# Fitting an antibody to a charged, largely helical surface

How can an antibody grip a surface where acidic and basic side chains crowd around small nonpolar patches? Covering those patches also takes water away from nearby charges, which then need new partners. This site belongs to a heavy metal-binding domain-containing protein from Enterococcus.

Target sequence: MRRFDDKYDEGKEAARRMKEIILSTGNINRSYVVRDVIYVAEKFTVDLFDAEVNVDEAMDAAKVHLQEKAARYGADAVINCHFDHEHHTENGQTHSQIFAYGTVVQFIQSTIGG

Starting antibody Fv: VH: DVQLQESGPGLVKPSQSLSLTCTVTGYSDPSIFRYNWIRQFPGNKLEWMGYIFGKRLTRYNPSLKSRISITRDTSKNQFFLQLNSVTTEDTATYYCAITVLDFHYWGQGTLVTVSA VL: DIVLTQSPTIMSVSPGEKVTLTCSASSSVDPNYLYWYQQKPGSSPKVWIYSASKLASGVPARFSGSGSGTSYSLTISSMEAEDAASYFCLQYDGQLWTFGGGTKLELK

Computed backbone of the complex, before any changes:
């Protein structure tokens, strides 16, 4: 923890570390230990043809949700990520879901001092 | 610190619209936040009203969907609530809140009274 | 939509007694997104317990959380005066946040 005369905010630091969690749809060129497999579902009541919906933001919500879950493991990355979406109408209401999963890893720290 | 402050009229007449602003300070990169409005009724019950993520991705409590709009001005670190066609049952303390991971930041709340 | 039910609405407890507050969900909830808030009069709610069982920073060790599926609880091993407050459970299901109705915990 750095010493500042500024106020330290645990939530801001946690948010920064969460954003730094690497998402890869494949492997990663780092040594690591595997902690778990995680999955998330982001649910929407939107029509795919609705011009008001930004699909990139929907994907970003799923990615952030995956990073949030990974952060609870102290993760450095989630590898072999998969993202599926499903779209259906039930009782006249459109539903979409992005289902995402991957393997939570922690990088092996170097034992050589800097 | 992240700080939130609600502002807007404290009194609204029935059938009109309730409009509130939440001003966020102390954070410069809000791209991962969910920006929420929550209200607390007389009698202490809490109701999540909705959130906005990013510029346009909104989620609303189904009980409010036809009446609620949440928008955001990323350049001013502000987000807004509009609740249309209010009745006396909409009298509540309105909170803005930001959620990121397990850290939930709340404003102090502002009482909005709906009466003739 | 998931409905969270908390009973009773008000509970009066003597100092030193064990307290158990319950939160029942209409369908299964992800424990990682099951929270308990504490709210004292005149203040905004605060996260008290997250991930169903983990204490937020500064929460006394006499508090604990447990549960899975549709049934969750907050326990205070020995009631203290500063624990008198309203407690709400809260969940996120990937789309919507839902609050329980709350339990007001009073000191006898």

Numbering is sequential along each chain. All structures and binding outcomes here are computed, not measured. The starting antibody is the current lead until a variant surpasses it.

## Light-chain S51P

Q: What does proline do in CDR-L2?

A: The modelled interface is about as good as before. Light-chain S51 hydrogen-bonds to target R72, which proline only grazes, so that bond appears dispensable. The current lead stays.

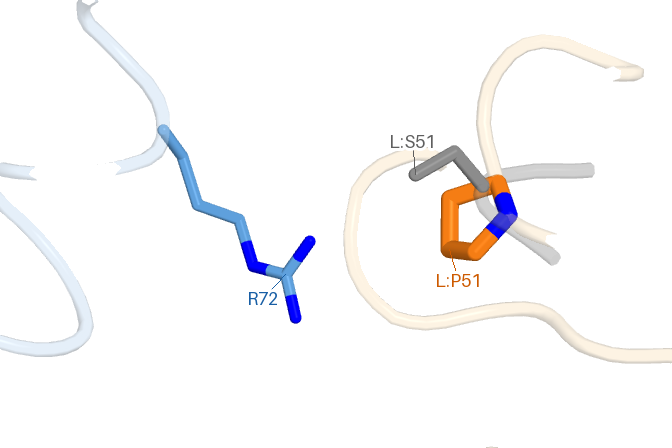
Light-chain S51P beside target R72, with the old binder overlaid on the new pose, the old side chain gray, the new orange and target residues blue. Dashes in these pictures mark polar contacts in a single prediction; the discussion ignores those that don't recur across predictions.

## Heavy-chain R59W and Y105L

Q: How do tryptophan in CDR-H2 and leucine in CDR-H3 fare?

A: They are expected to make little difference, and neither is kept. Heavy-chain W59 trades arginine's salt bridge with target E42 for packing, retaining contact with target F44 and the K43 backbone. Heavy-chain L105 loses a hydrogen bond to target G11's backbone but rests against target Y8. New packing may offset the lost polar bonds.

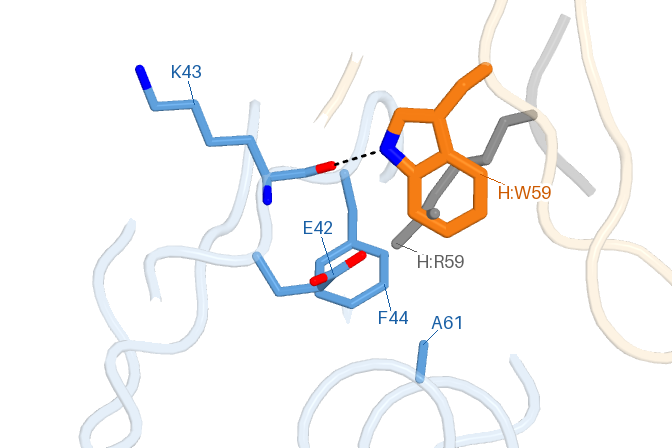
Heavy-chain R59W with target E42, K43, F44 and A61.

## Heavy-chain Y27R

Q: What if a CDR-H1 ring becomes a positive charge?

A: The modelled interface holds level, so the current lead stands. Tyrosine lies against target K12, while arginine finds no lasting partner, suggesting that this packing contributes little.

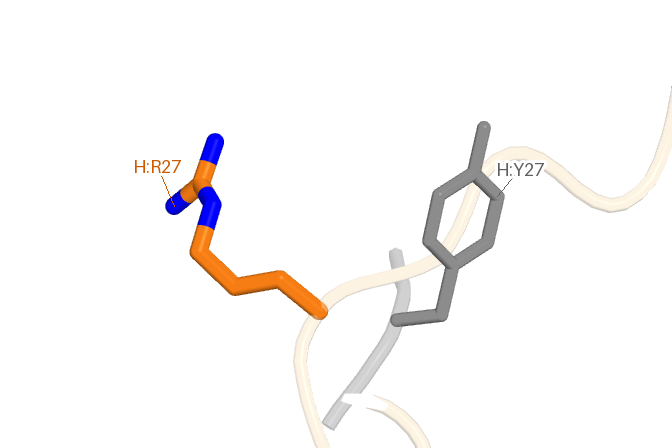
Heavy-chain Y27R, with the old binder overlaid on the new pose and no target residue near enough to draw.

## Heavy-chain Y51I and F103M

Q: What follows from replacing rings in CDR-H2 and CDR-H3?

A: No clear change is expected, and both mutations are dropped. Isoleucine gives up a glancing contact with target E42. Phenylalanine covers target E10, G11 and A14, but methionine retains only E10. Heavy-chain L101 gains packing on target A14 and M18, perhaps compensating.

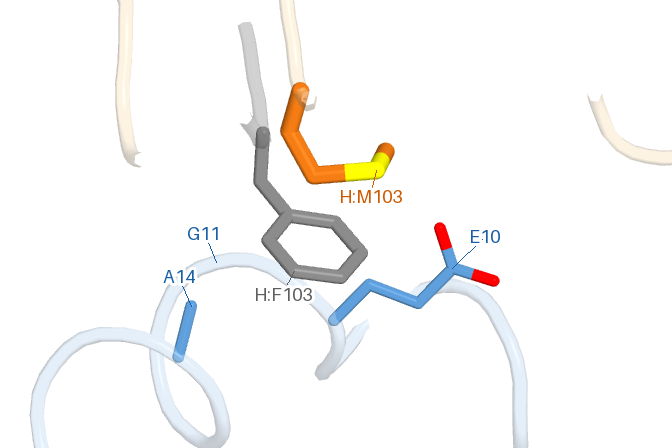
Heavy-chain F103M with target E10, G11 and A14.

## Heavy-chain T58V and F103Y

Q: What happens when CDR-H2 loses a hydroxyl and CDR-H3 gains one?

A: The modelled interface improves, and this variant becomes the current lead. Valine brushes target V46, where threonine has no steady contact. Tyrosine preserves the packing on target E10, G11 and A14, and later models show it hydrogen-bonding to E10. Either mutation could be responsible.

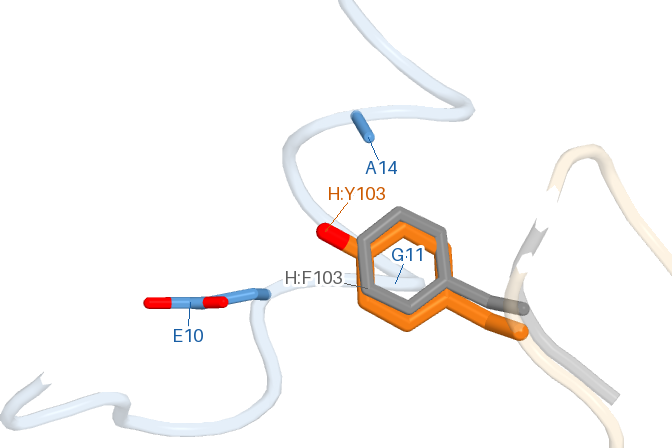
Heavy-chain F103Y with target E10, G11 and A14.

## Light-chain N32S and S57A

Q: How do smaller side chains in CDR-L1 and CDR-L2 compare?

A: The modelled interface neither improves nor deteriorates, and the pair is set aside. Serine keeps asparagine's packing and backbone hydrogen bond with target R72, so the amide seems unnecessary. Alanine adds only a faint contact with target E10.

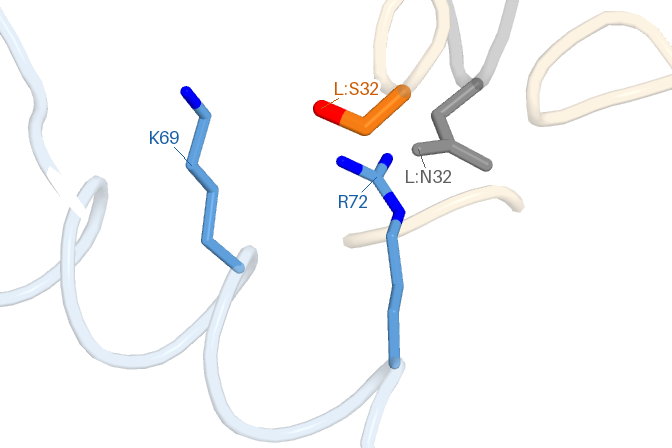
Light-chain N32S with target K69 and R72.

## Light-chain G94N

Q: What comes of giving this CDR-L3 position a side chain?

A: The mutation is expected to help, and it joins the current lead. Glycine merely skims target A41, E42 and H65, whereas asparagine packs against H65, plausibly filling spare room. Heavy-chain R34 also regains a salt bridge to target E42 while heavy-chain R59 loses one, so the benefit may be partly indirect.

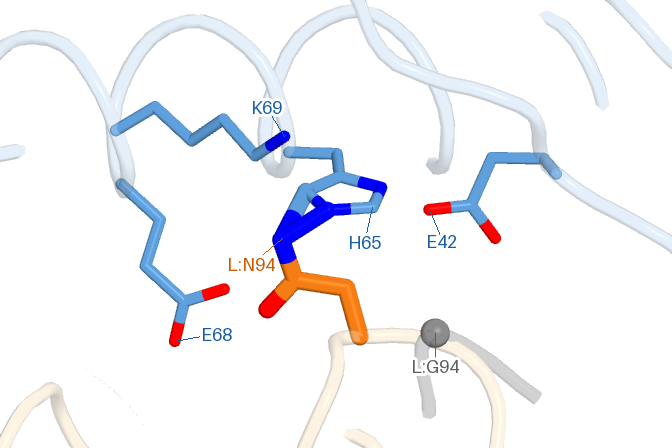
Light-chain G94N with target E42, H65, E68 and K69.

## Heavy-chain F33Y

Q: What does an added hydroxyl do in CDR-H1?

A: It is expected to hurt, and is discarded. Phenylalanine has no steady target contact, and tyrosine scarcely reaches target K12. Heavy-chain Y27 loses its K12 packing and heavy-chain R34 its bond to target A61's backbone, hinting at a disturbed loop.

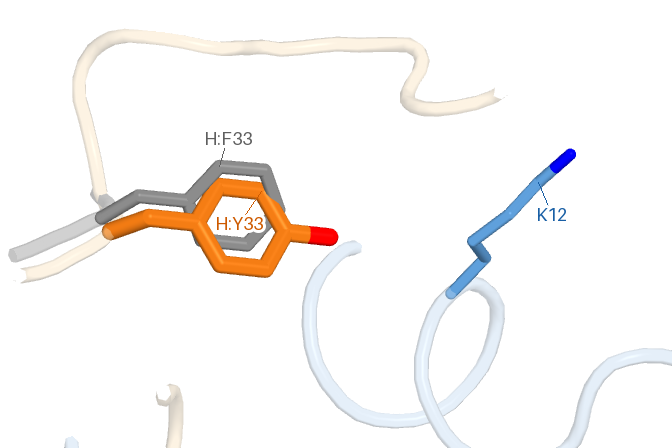
Heavy-chain F33Y near target K12.

## Heavy-chain Y103Q and light-chain N94G

Q: How does glutamine in CDR-H3 combine with glycine in CDR-L3?

A: The modelled interface deteriorates sharply, leaving the current lead in place. Glutamine still touches target E10 but loses tyrosine's hydrogen bond there and its cover of target G11 and A14. Glycine exchanges packing on target H65 for a backbone bond with target K43. The pose shifts, perhaps because two supports go at once.

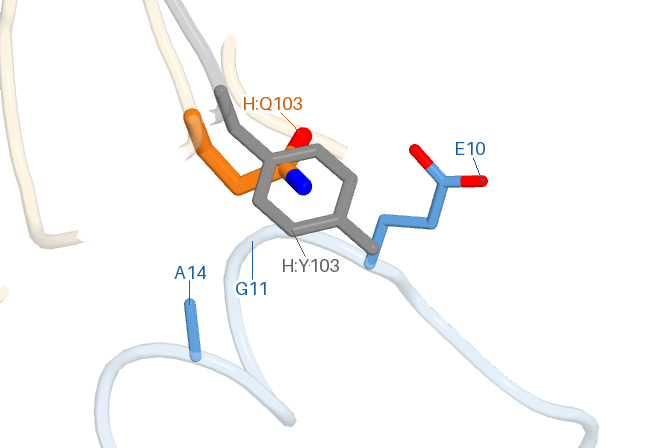
Heavy-chain Y103Q with target E10, G11 and A14.

## Heavy-chain D29P and light-chain S51D

Q: What if CDR-H1 loses an aspartate while CDR-L2 gains one?

A: This exchange is expected to hurt and is not adopted. Proline removes a salt bridge to target K19, while the new aspartate forms one with target R72. Salt bridges may not be interchangeable, though proline could also strain its loop.

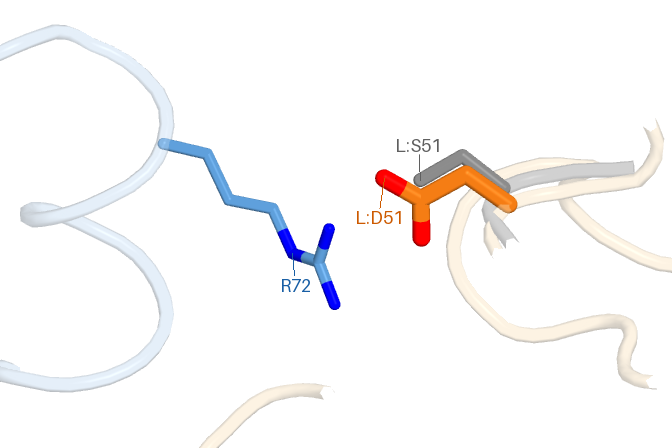
Light-chain S51D with target R72.

## Heavy-chain R59S and light-chain L96R

Q: What if CDR-H2 loses an arginine while CDR-L3 gains one?

A: Together they are expected to help, and both enter the current lead. Heavy-chain R59 packs against target K43, whereas serine hydrogen-bonds to its backbone. Light-chain R96 just grazes K43, where leucine has no steady contact. Heavy-chain R56 gains a salt bridge to target D50, so CDR-H2 may settle better, but neither mutation is tested alone.

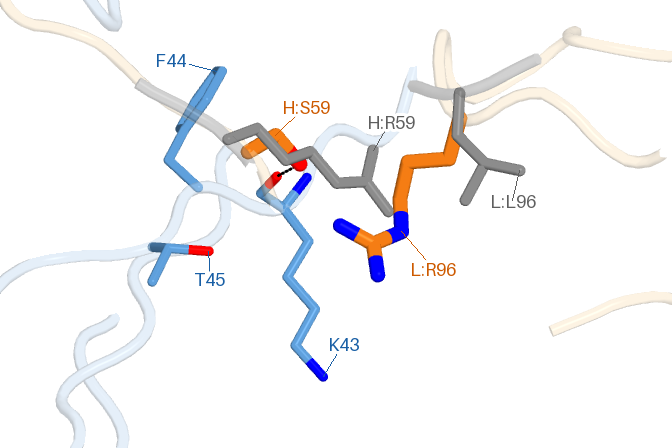
Heavy-chain R59S and light-chain L96R with target K43, F44 and T45.

## Heavy-chain F53N and light-chain N32Y

Q: What happens when CDR-H2 gives up a ring and CDR-L1 acquires one?

A: A large deterioration in the modelled interface rules this variant out. Phenylalanine lies across target D60, A61 and V64, while its replacement only brushes target F44 and A61, and the pose moves. Light-chain Y32 still packs on target R72, making the lost ring the likelier cause.

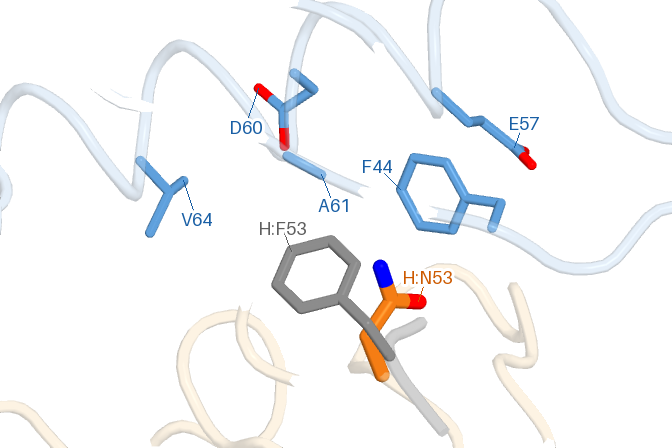
Heavy-chain F53N with target F44, E57, D60, A61 and V64.

## Heavy-chain R34Q and F53Y

Q: How do glutamine in CDR-H1 and tyrosine in CDR-H2 perform?

A: They are expected to hurt considerably, and neither is retained. Glutamine loses arginine's salt bridge to target E42 and hydrogen bond to target A61's backbone. Tyrosine hydrogen-bonds to target D60 but no longer packs on target V64. Either loss could matter.

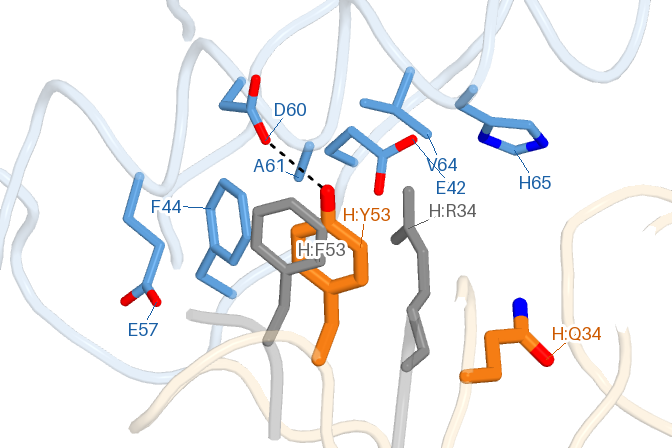
Heavy-chain R34Q and F53Y with target E42, D60, A61 and V64.

## Heavy-chain I32E and S59Q

Q: What do glutamate in CDR-H1 and glutamine in CDR-H2 bring?

A: The modelled interface deteriorates greatly, so the current lead remains. Isoleucine nestles against target A15, M18, K19 and V64, but glutamate keeps only K19. Glutamine preserves the bond to target K43's backbone, so placing a charge at a mostly nonpolar patch is the more probable problem.

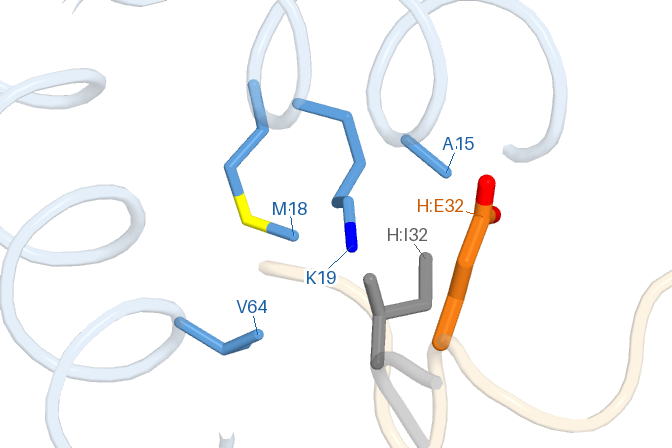
Heavy-chain I32E with target A15, M18, K19 and V64.

## Heavy-chain R34I

Q: What does a branched hydrocarbon do at this CDR-H1 position?

A: This mutation alone is expected to hurt severely, and is rejected. Like glutamine, isoleucine holds neither target E42 nor the A61 backbone. Arginine's reach and hydrogen-bond donors probably matter alongside its charge, since earlier variants lose the E42 bridge without an overall penalty.

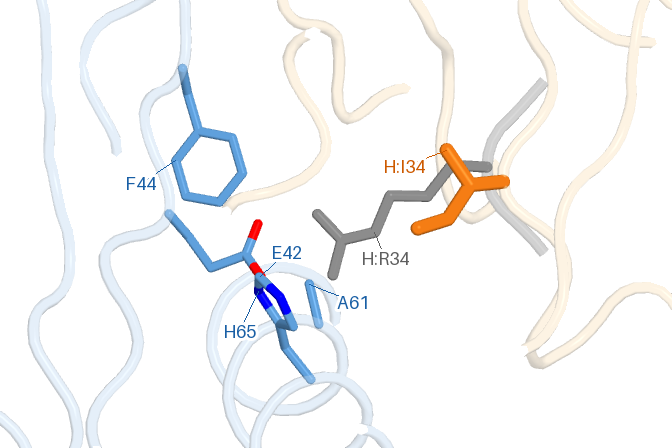
Heavy-chain R34I with target E42, F44, A61 and H65.

## Heavy-chain L57G and S59R

Q: How does CDR-H2 respond to glycine and arginine?

A: The modelled interface deteriorates markedly, and the current lead is unchanged. Glycine loses leucine's packing on target F44, E57 and A58 and its backbone bond to E57. Arginine gives up serine's bond to target K43's backbone. Earlier leads accommodate that arginine, which points toward the missing leucine, though both may contribute.

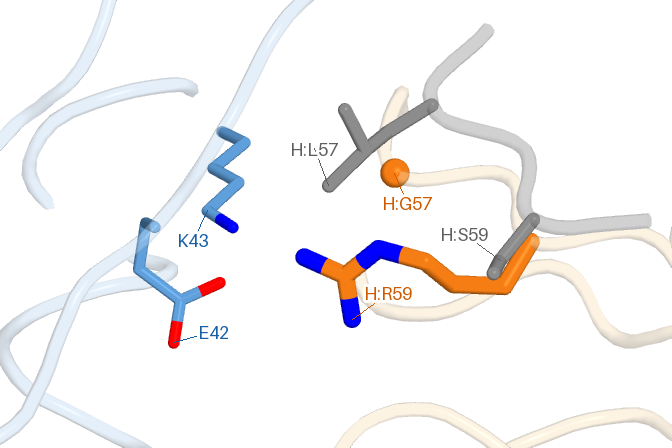
Heavy-chain L57G and S59R with target E42 and K43, the old binder overlaid on the new pose.

## What this target wants

The best design carries heavy-chain T58V, R59S and F103Y with light-chain G94N and L96R. Its interface is confidently modelled, and it is predicted to bind far better than the start.

Final sequence: VH: DVQLQESGPGLVKPSQSLSLTCTVTGYSDPSIFRYNWIRQFPGNKLEWMGYIFGKRLVSYNPSLKSRISITRDTSKNQFFLQLNSVTTEDTATYYCAITVLDYHYWGQGTLVTVSA VL: DIVLTQSPTIMSVSPGEKVTLTCSASSSVDPNYLYWYQQKPGSSPKVWIYSASKLASGVPARFSGSGSGTSYSLTISSMEAEDAASYFCLQYDNQRWTFGGGTKLELK

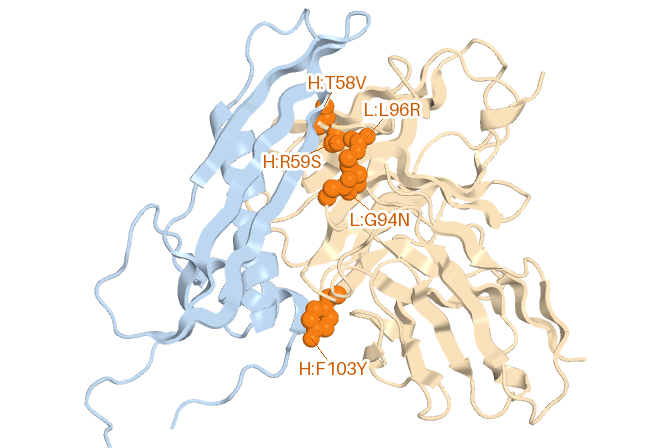
The final complex, with the target pale blue, the binder pale orange and mutated side chains as orange spheres.

The predictions most directly favor arginine at heavy-chain 34, bridging target E42 and the A61 backbone. Paired mutations suggest keeping nonpolar heavy-chain side chains around it: I32 against target A15, M18 and V64, F53 over A61 and V64, and L57 against F44.

They also favor heavy-chain Y103 over target E10, G11 and A14, and heavy-chain D29 opposite target K19. Heavy-chain S59 bonding to target K43's backbone is supported together with light-chain R96. Asparagine is preferred to glycine at light-chain 94, although its H65 packing does not persist in the final model.

The predictions argue against replacing heavy-chain R34, adding a hydroxyl to heavy-chain F33, or making the nonpolar anchors smaller or more polar.